Side-chain edits in a minibinder against a Streptoalloteichus DUF6314 protein

The site on this target, a DUF6314 domain-containing protein from Streptoalloteichus, posed a problem of mixed chemistry. Its strands presented aromatic and aliphatic side chains among acidic and basic ones, so a binder had to cover nonpolar surface without stranding the neighbouring charges. The starting minibinder, 63 residues long, approached it with two helices and adjoining loops.

Target sequence: MNGESTVDSGGPGARRVLGSRAVVEERPATGPADPAGPVTAHHPTPTRALFDSLVGQWALSRTISGFGVFDGTARFRPIQADVLRYREEGELVTATGERGPAYREYFYLLRGERILVCFTDTEPGGRVLHDLLPAGSGAGPLSASAVHHCGRDVYTGHYDFRAPDRFDVRIEVRGPAKDYTIRSTYRRA

Starting binder sequence: MTLEEIWVAILEAAEKNNGDATLTVEIPNDPELEKRVYRIAELLKAYHGDAKLELTIKKIDEQ

Folding the sequences together gives this model.
Amino acid sequence: MNGESTVDSGGPGARRVLGSRAVVEERPATGPADPAGPVTAHHPTPTRALFDSLVGQWALSRTISGFGVFDGTARFRPIQADVLRYREEGELVTATGERGPAYREYFYLLRGERILVCFTDTEPGGRVLHDLLPAGSGAGPLSASAVHHCGRDVYTGHYDFRAPDRFDVRIEVRGPAKDYTIRSTYRRA
Amino acid sequence: MTLEEIWVAILEAAEKNNGDATLTVEIPNDPELEKRVYRIAELLKAYHGDAKLELTIKKIDEQ
């Protein structure tokens, strides 16, 4: 008489259906959202506004704890409606004074309220370094954190978009033979 | 190879093919130079983050 025979749900693993039962929120909250999603067309979402604000050129300073420093420029260039190509270039200097050029590229993709920072060795979105969900209050500062796994190494990123002309990125790198922090400061050029 | 050429070679190896490469560098048998090459390689690998570059140093006698 107890309809809950779930206690013995050591059911066979015959169920191979992947993800086809994503929980669909069938009860639309009748708490009416904003009366007009279309009315907000004049006010981009905070993530869209942030994404668009990145376009252009930035002075970049970086420390890589225990290894060296980088100084250079970074540029976000639109290549598709919701895709920026990021390129930084400048000079690296070791703790003992060896120096030379360095450069690095990423894609930044806008997807809904998310920004994906992606490697460029495949199509945009194919290999993701950090999947960011920027959050904050109003039109003020936004921040996001995300984790990237590469083998046994973990790259934890913290992105702070403090103002239209300044943002910071801190990446903590931890692994069996890795323990360092990359700190980057961007200032609008 | 000069140190600057070694720098650029390591940088390009770390950038290309998702850093999945082996690079061989030939230098004189000089322990201090070898230490500098390793420091450069470690910095460039840390700069790229997830590079899988494997560096091989081959020491040569002829100068």
């Amino acid at each position: 008489m107890n309809g809950e025979s779930t206690v013995d749900s050591g059911g066979p693993g015959a169920r191979r259906v992947l993800g086809s039962r994503a929980v669909v929120e069938e009860r639309p909250a009748t708490g009416p959202a904003d009366p007009a999603g279309p009315v907000t067309a004049h006010h981009p979402t905070p993530t869209r506004a942030l994404f668009d604000s990145l376009v252009g050129q930035w002075a970049l300073s970086r420390t890589i704890s225990g290894f060296g420093v980088f100084d250079g420029t970074a540029r976000f260039r639109p290549i598709q409606a919701d895709v920026l190509r990021y390129r930084e270039e400048g000079e690296l200097v070791t703790a003992t004074g060896e120096r030379g050029p360095a450069y690095r590229e990423y894609f930044y993709l806008l997807r809904g309220e998310r920004i994906l920072v992606c490697f460029t060795d495949t199509e945009p979105g194919g290999r993701v370094l950090h999947d960011l969900l920027p959050a904050g209050s109003g039109a003020g500062p936004l921040s996001a954190s995300a984790v990237h796994h590469c083998g046994r190494d973990v790259y934890t990123g913290h992105y702070d978009f403090r103002a239209p002309d300044r943002f910071d990125v801190r990446i903590e790198v931890r692994g069996p033979a890795k323990d360092y922090t990359i700190r980057s400061t961007y200032r609008r050029a | 190879m000069t140190l600057e050429e070694i720098w650029v070679a390591i940088l390009e190896a770390a950038e290309k093919n998702n850093g999945d490469a082996t690079l061989t560098v030939e230098i004189p048998n000089d322990p201090e130079l070898e230490k500098r090459v390793y420091r450069i390689a470690e910095l460039l690998k840390a700069y790229h983050g997830d590079a899988k570059l494997e560096l091989t140093i081959k020491k040569i006698d002829e100068q």

All structures and effects on binding were computed by a predictive model, and none was measured. Each trial was compared with the parent, the best design up to that point.

Trial 1. With E15->K in helix 1 and Y47->R in helix 2, the binder's predicted engagement with the target was severely impaired. In the parent, E15 had rested on target Y103, while Y47 had lain among target I64, F70, L92 and A102 to R104 and hydrogen-bonded to E88. The variant could not be placed reliably, so its contacts were unknown. A cation at position 47 may have suited neither the nonpolar residues nor target R104, but the charge reversal at position 15 could also have contributed. Both edits were discarded.

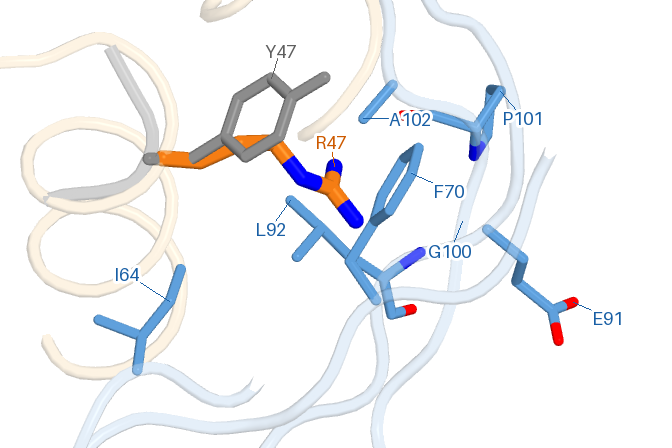
Y47->R, with the variant laid onto the parent's pose, showing the old side chain in gray, the new one in orange and target residues, including I64, F70, L92 and A102, in blue. Each close-up shows one of several predicted models, with close polar atoms joined by dashes; the text follows the consensus of the predictions, so the two can differ.

Trial 2. Judged against the parent, A51->S conferred essentially no change in predicted binding. Neither side chain at this position, in the loop after helix 2, touched the target consistently, so the added hydroxyl apparently lacked a partner. Binder D50 gained a backbone hydrogen bond to target Y155 without evident benefit, and the parent was kept.

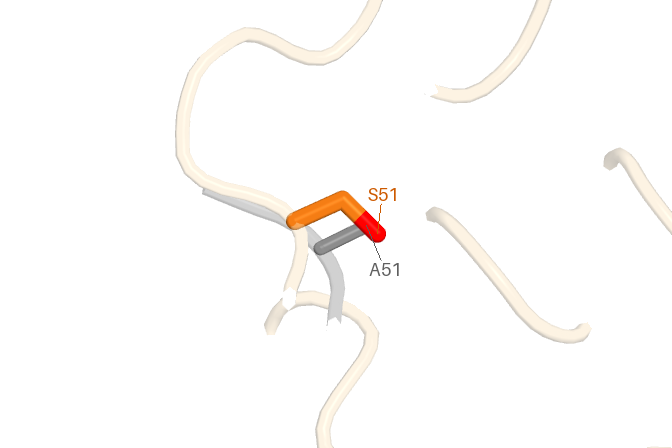
A51->S, with no target residue near enough to be drawn.

Trial 3. Relative to the parent, L11->Q in helix 1 and I40->T in helix 2 made a poorer predicted binder. L11 had lain against target A102 and Y103; glutamine hydrogen-bonded to the Y103 backbone but left A102. I40 had leaned on target E98, which threonine only grazed. Both edits replaced hydrocarbon with a polar group, and the lost packing plausibly outweighed the new bond. Neither was retained.

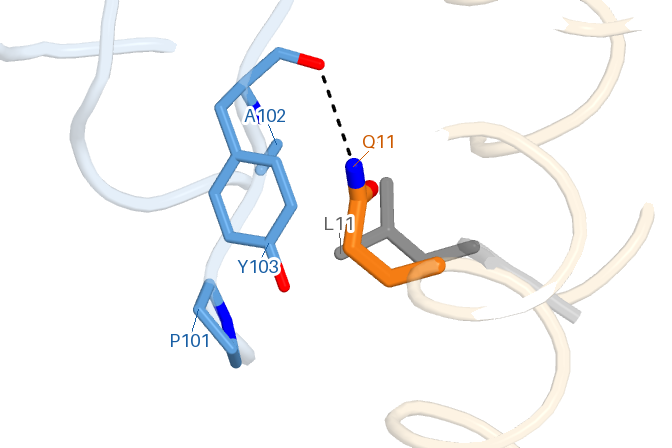
L11->Q beside target P101, A102 and Y103.

Trial 4. With E42->Q in helix 2 and D50->H in the following loop, predicted engagement was roughly preserved. Position 42 stayed against target F67. D50 had touched target F119 and C150 and formed a salt bridge with R127; in a shifted pose, histidine gave up that bridge and met F119, L129 and Y155. Ring packing may have compensated for the ion pair, but with no net gain the parent stood.

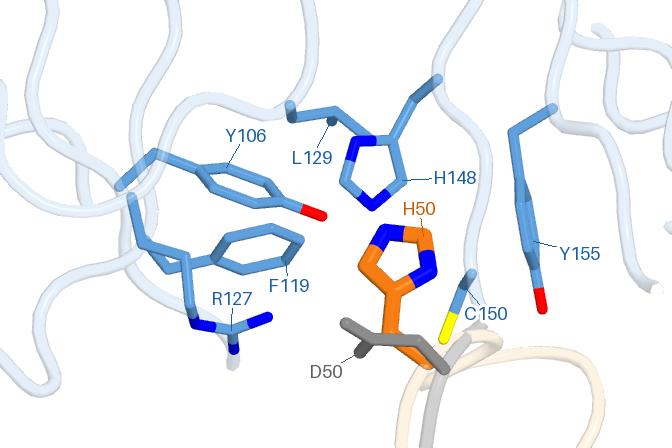
D50->H among target F119, R127, L129, H148, C150 and Y155.

Trial 5. Judged against the parent, E15->A in helix 1 and R36->Y in helix 2 conferred diminished predicted binding. Alanine scarcely reached target Y103, on which E15 had rested. Tyrosine still touched target E98 but could not reproduce the salt bridge made by R36, and binder R39 and I40 lost contacts with target T96 and E98, respectively. Either the shorter reach or the missing charge could have been responsible, and both edits were dropped.

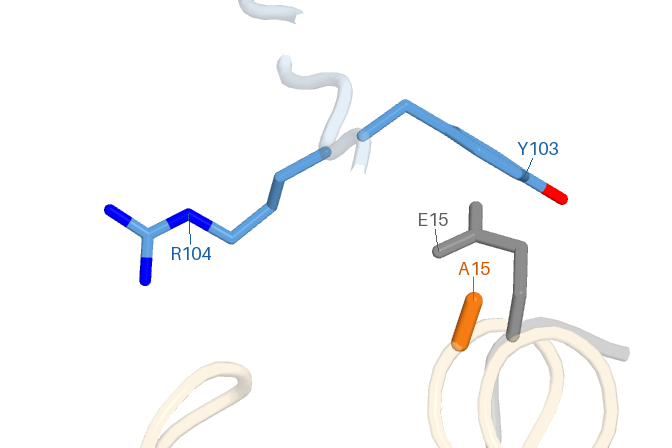
E15->A near target Y103 and R104.

Trial 6. Relative to the parent, Y47->W and the adjacent loop edit H48->N gave a weaker predicted binder. Tryptophan kept much of the tyrosine's packing but lost target F70 and the hydrogen bond to E88. Asparagine hydrogen-bonded to target R104, which histidine had only brushed. The bulkier indole may have fitted poorly in a partly polar recess, although its effect was not isolated. The parent was unchanged.

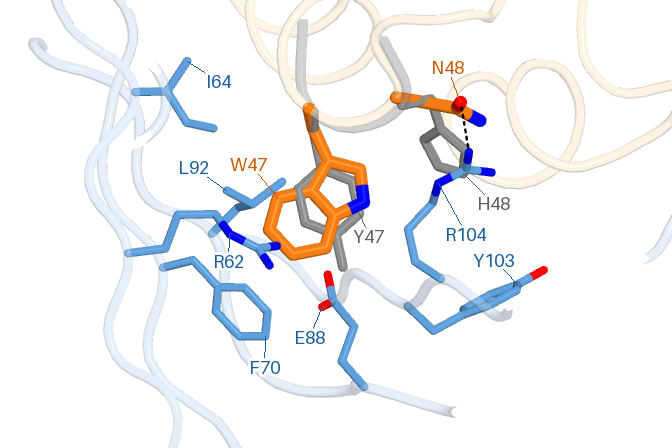
Y47->W and H48->N with target R62, I64, F70, E88, L92, Y103 and R104.

Trial 7. Once the binder took on W7->K in helix 1 and A46->Y in helix 2, its predicted engagement fell sharply. W7 had covered target L92 and the stretch from E98 to P101, hydrogen-bonding to the P101 backbone, and A46 had sat against target F67 and Y180. No trustworthy arrangement emerged for the variant. Losing a broad ring at one position and crowding the other were both plausible causes, and the pair was rejected.

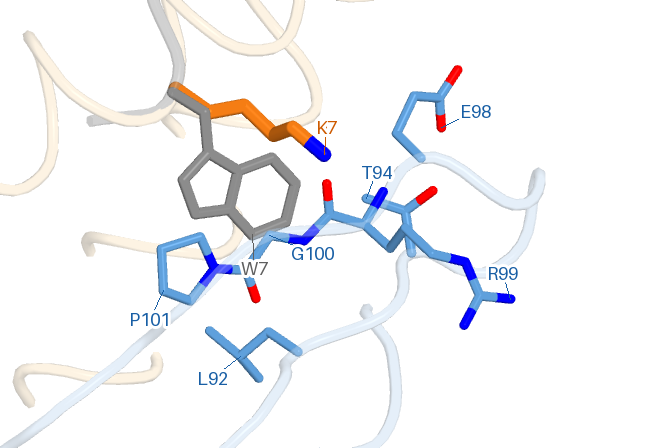
W7->K, with the variant laid onto the parent's pose, near target L92, T94 and E98 to P101.

Trial 8. Judged against the parent, W7->F and N18->S, in the loop after helix 1, conferred weaker predicted binding. The pose moved, and phenylalanine retained target L92, R99 and G100 but lost E98 and P101. Serine hydrogen-bonded to target D121, which asparagine had only skimmed. The smaller ring, lacking the indole NH that could bond to the P101 backbone, seemed the likelier liability. Neither edit was carried forward.

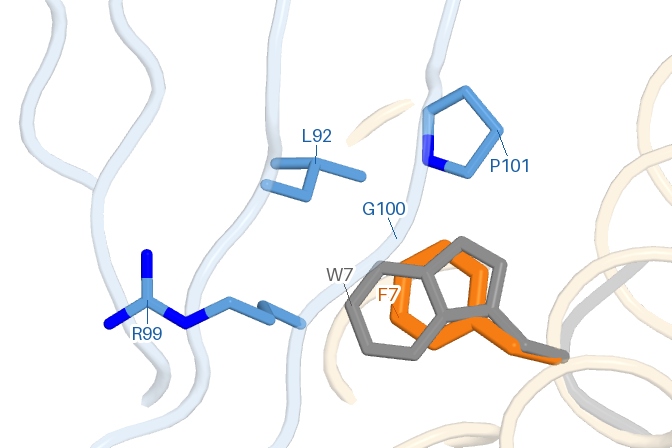
W7->F, with the parent laid onto the new pose, beside target L92, R99, G100 and P101.

Trial 9. Relative to the parent, E12->L in helix 1 and E42->T in helix 2 made an about equivalent predicted binder. Position 12 remained at the fringe of target Y103, and threonine met target F67 as glutamate had. Together with trial 4, this suggested that position 42 did not need its charge. Added contacts from binder E15 and L43 brought no clear advantage, and the parent remained.

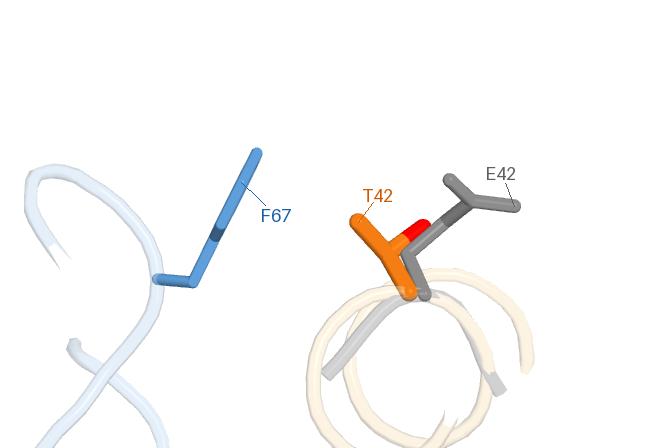
E42->T next to target F67.

Trial 10. With Y47->Q and the loop edit G49->E, predicted engagement was enhanced. Glutamine relinquished several tyrosine contacts, including target F70 and E88, but kept I64, L92 and R104, hydrogen-bonded to R62 and made a backbone hydrogen bond with R104. G49 had offered only a backbone bond to target Y155; glutamate formed a salt bridge with R104, hydrogen-bonded to Y106 and lay against F119, L129 and Y155. A slim neutral amide and a carboxylate plausibly complemented the target's arginines, though the credit could not be divided. This variant became the parent.

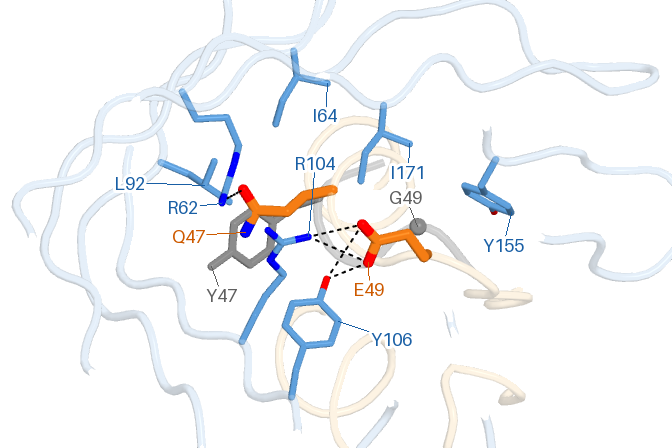
Y47->Q and G49->E with target R62, I64, L92, R104, Y106, Y155 and I171.

Trial 11. Judged against the new parent, A51->S conferred no appreciable change in predicted binding. Alanine and serine each made only glancing contact with target K178, consistent with a peripheral position. The edit was not adopted.

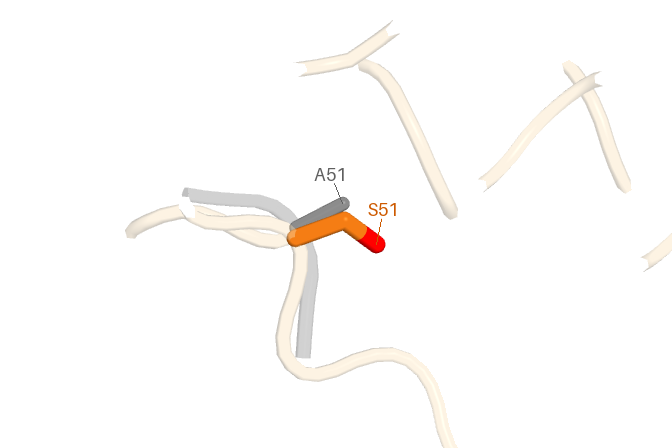
A51->S, with the parent laid onto the new pose and no target residue close enough to appear.

Trial 12. Relative to the parent, E15->D yielded a comparable predicted binder. Aspartate still touched target Y103. It lost the hydrogen bond to the backbone of target E105 but also escaped that residue's like charge, and these effects may have cancelled. Binder E12, N18 and Q47 lost contacts at no evident cost. E15 was kept.

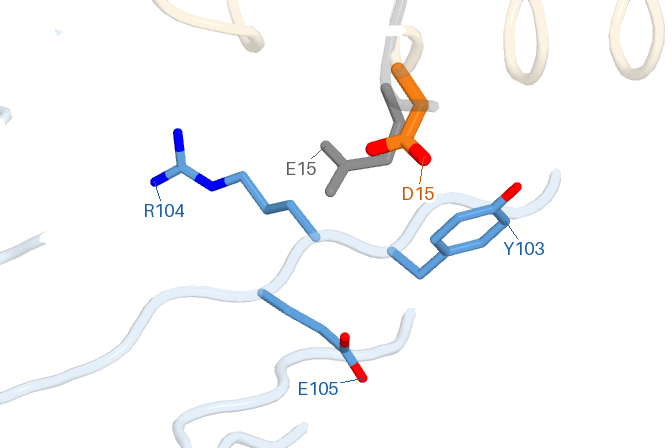
E15->D near target Y103, R104 and E105.

Trial 13. With L11->Y alone, predicted engagement was impaired. Tyrosine kept leucine's contacts with target A102 and Y103 and added a hydrogen bond to the Y103 backbone. However, binder W7 lost its packing against target P101, and binder E12 its hydrogen bond to Y103. The larger ring may have disturbed the seating of helix 1; as in trial 3, a new backbone bond did not rescue the variant. Leucine stayed.

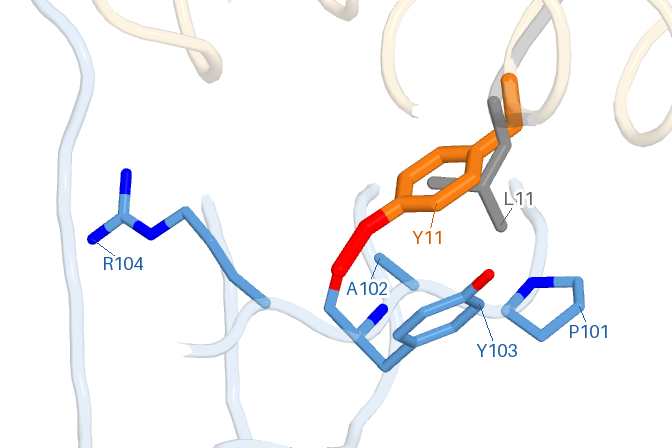
L11->Y beside target P101, A102, Y103 and R104.

Trial 14. Judged against the parent, N18->R conferred improved predicted binding. In that parent, asparagine had hydrogen-bonded to target D121 and R127. Arginine instead lay against target Y106 and F119, hydrogen-bonded to Y106 and made a backbone hydrogen bond with R127, while binder E15 gained contact with target R104. A long side chain able both to cover aromatic rings and to donate hydrogen bonds apparently outweighed the like charge of nearby R104. This variant became the parent.

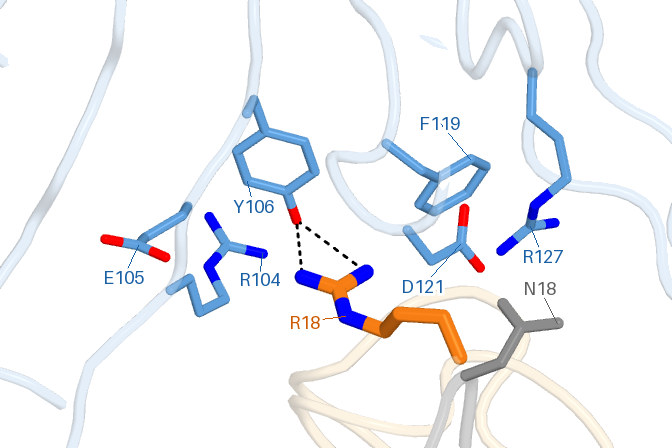
N18->R among target R104, E105, Y106, F119, D121 and R127.

Trial 15. Relative to the parent, R18->Y and A46->F made a far poorer predicted binder. Tyrosine touched target F119, D121 and R127 but lost Y106 and arginine's hydrogen bonds. Phenylalanine kept alanine's contacts with target F67 and Y180 and added K178, while binder E12 parted from target Y103. The contacts did not fully explain so large a drop, although both variants with a ring at position 46 fared very badly, hinting at limited room. Both edits were discarded.

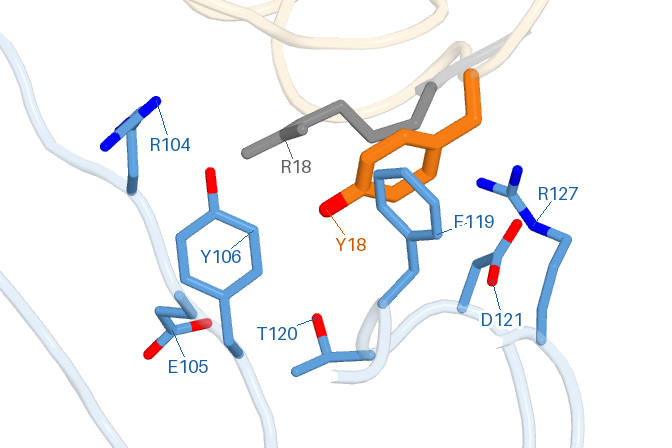
R18->Y near target R104, Y106, F119, D121 and R127.

The best design overall was that of trial 14, carrying N18->R, Y47->Q and G49->E. It was predicted to bind far better than the starting design, with a confidently modelled interface.

Final binder sequence: MTLEEIWVAILEAAEKNRGDATLTVEIPNDPELEKRVYRIAELLKAQHEDAKLELTIKKIDEQ

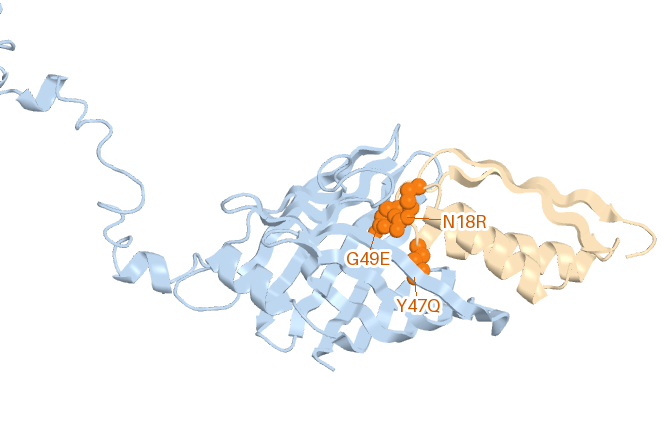
The final complex, with the target in pale blue, the binder in pale orange and the side chains that differ from the start as orange spheres.

For this target, the predictions favored a nonpolar face bordered by well-placed polar groups. On helix 1, they favored a broad indole at binder position 7, over target L92 and E98 to P101, and a compact aliphatic residue at 11, against A102 and Y103. Helix 2 set a small A46 against target F67 and Y180 and a cationic R36 beside E98; its L43 covered F67, L92 and T94 but was never varied. Around target R62, R104, Y106 and F119, the favored binder residues were a neutral amide at 47 paired with a carboxylate at 49, and arginine at 18. Binder positions 12, 42, 50 and 51 tolerated the edits tried, and 15 accepted either acid. The predictions argued against tyrosine at 11 and, on the evidence of paired edits only, against replacing W7, making 11 and 40 polar, removing the charge at 36, placing rings at 46, or putting arginine or tryptophan at 47.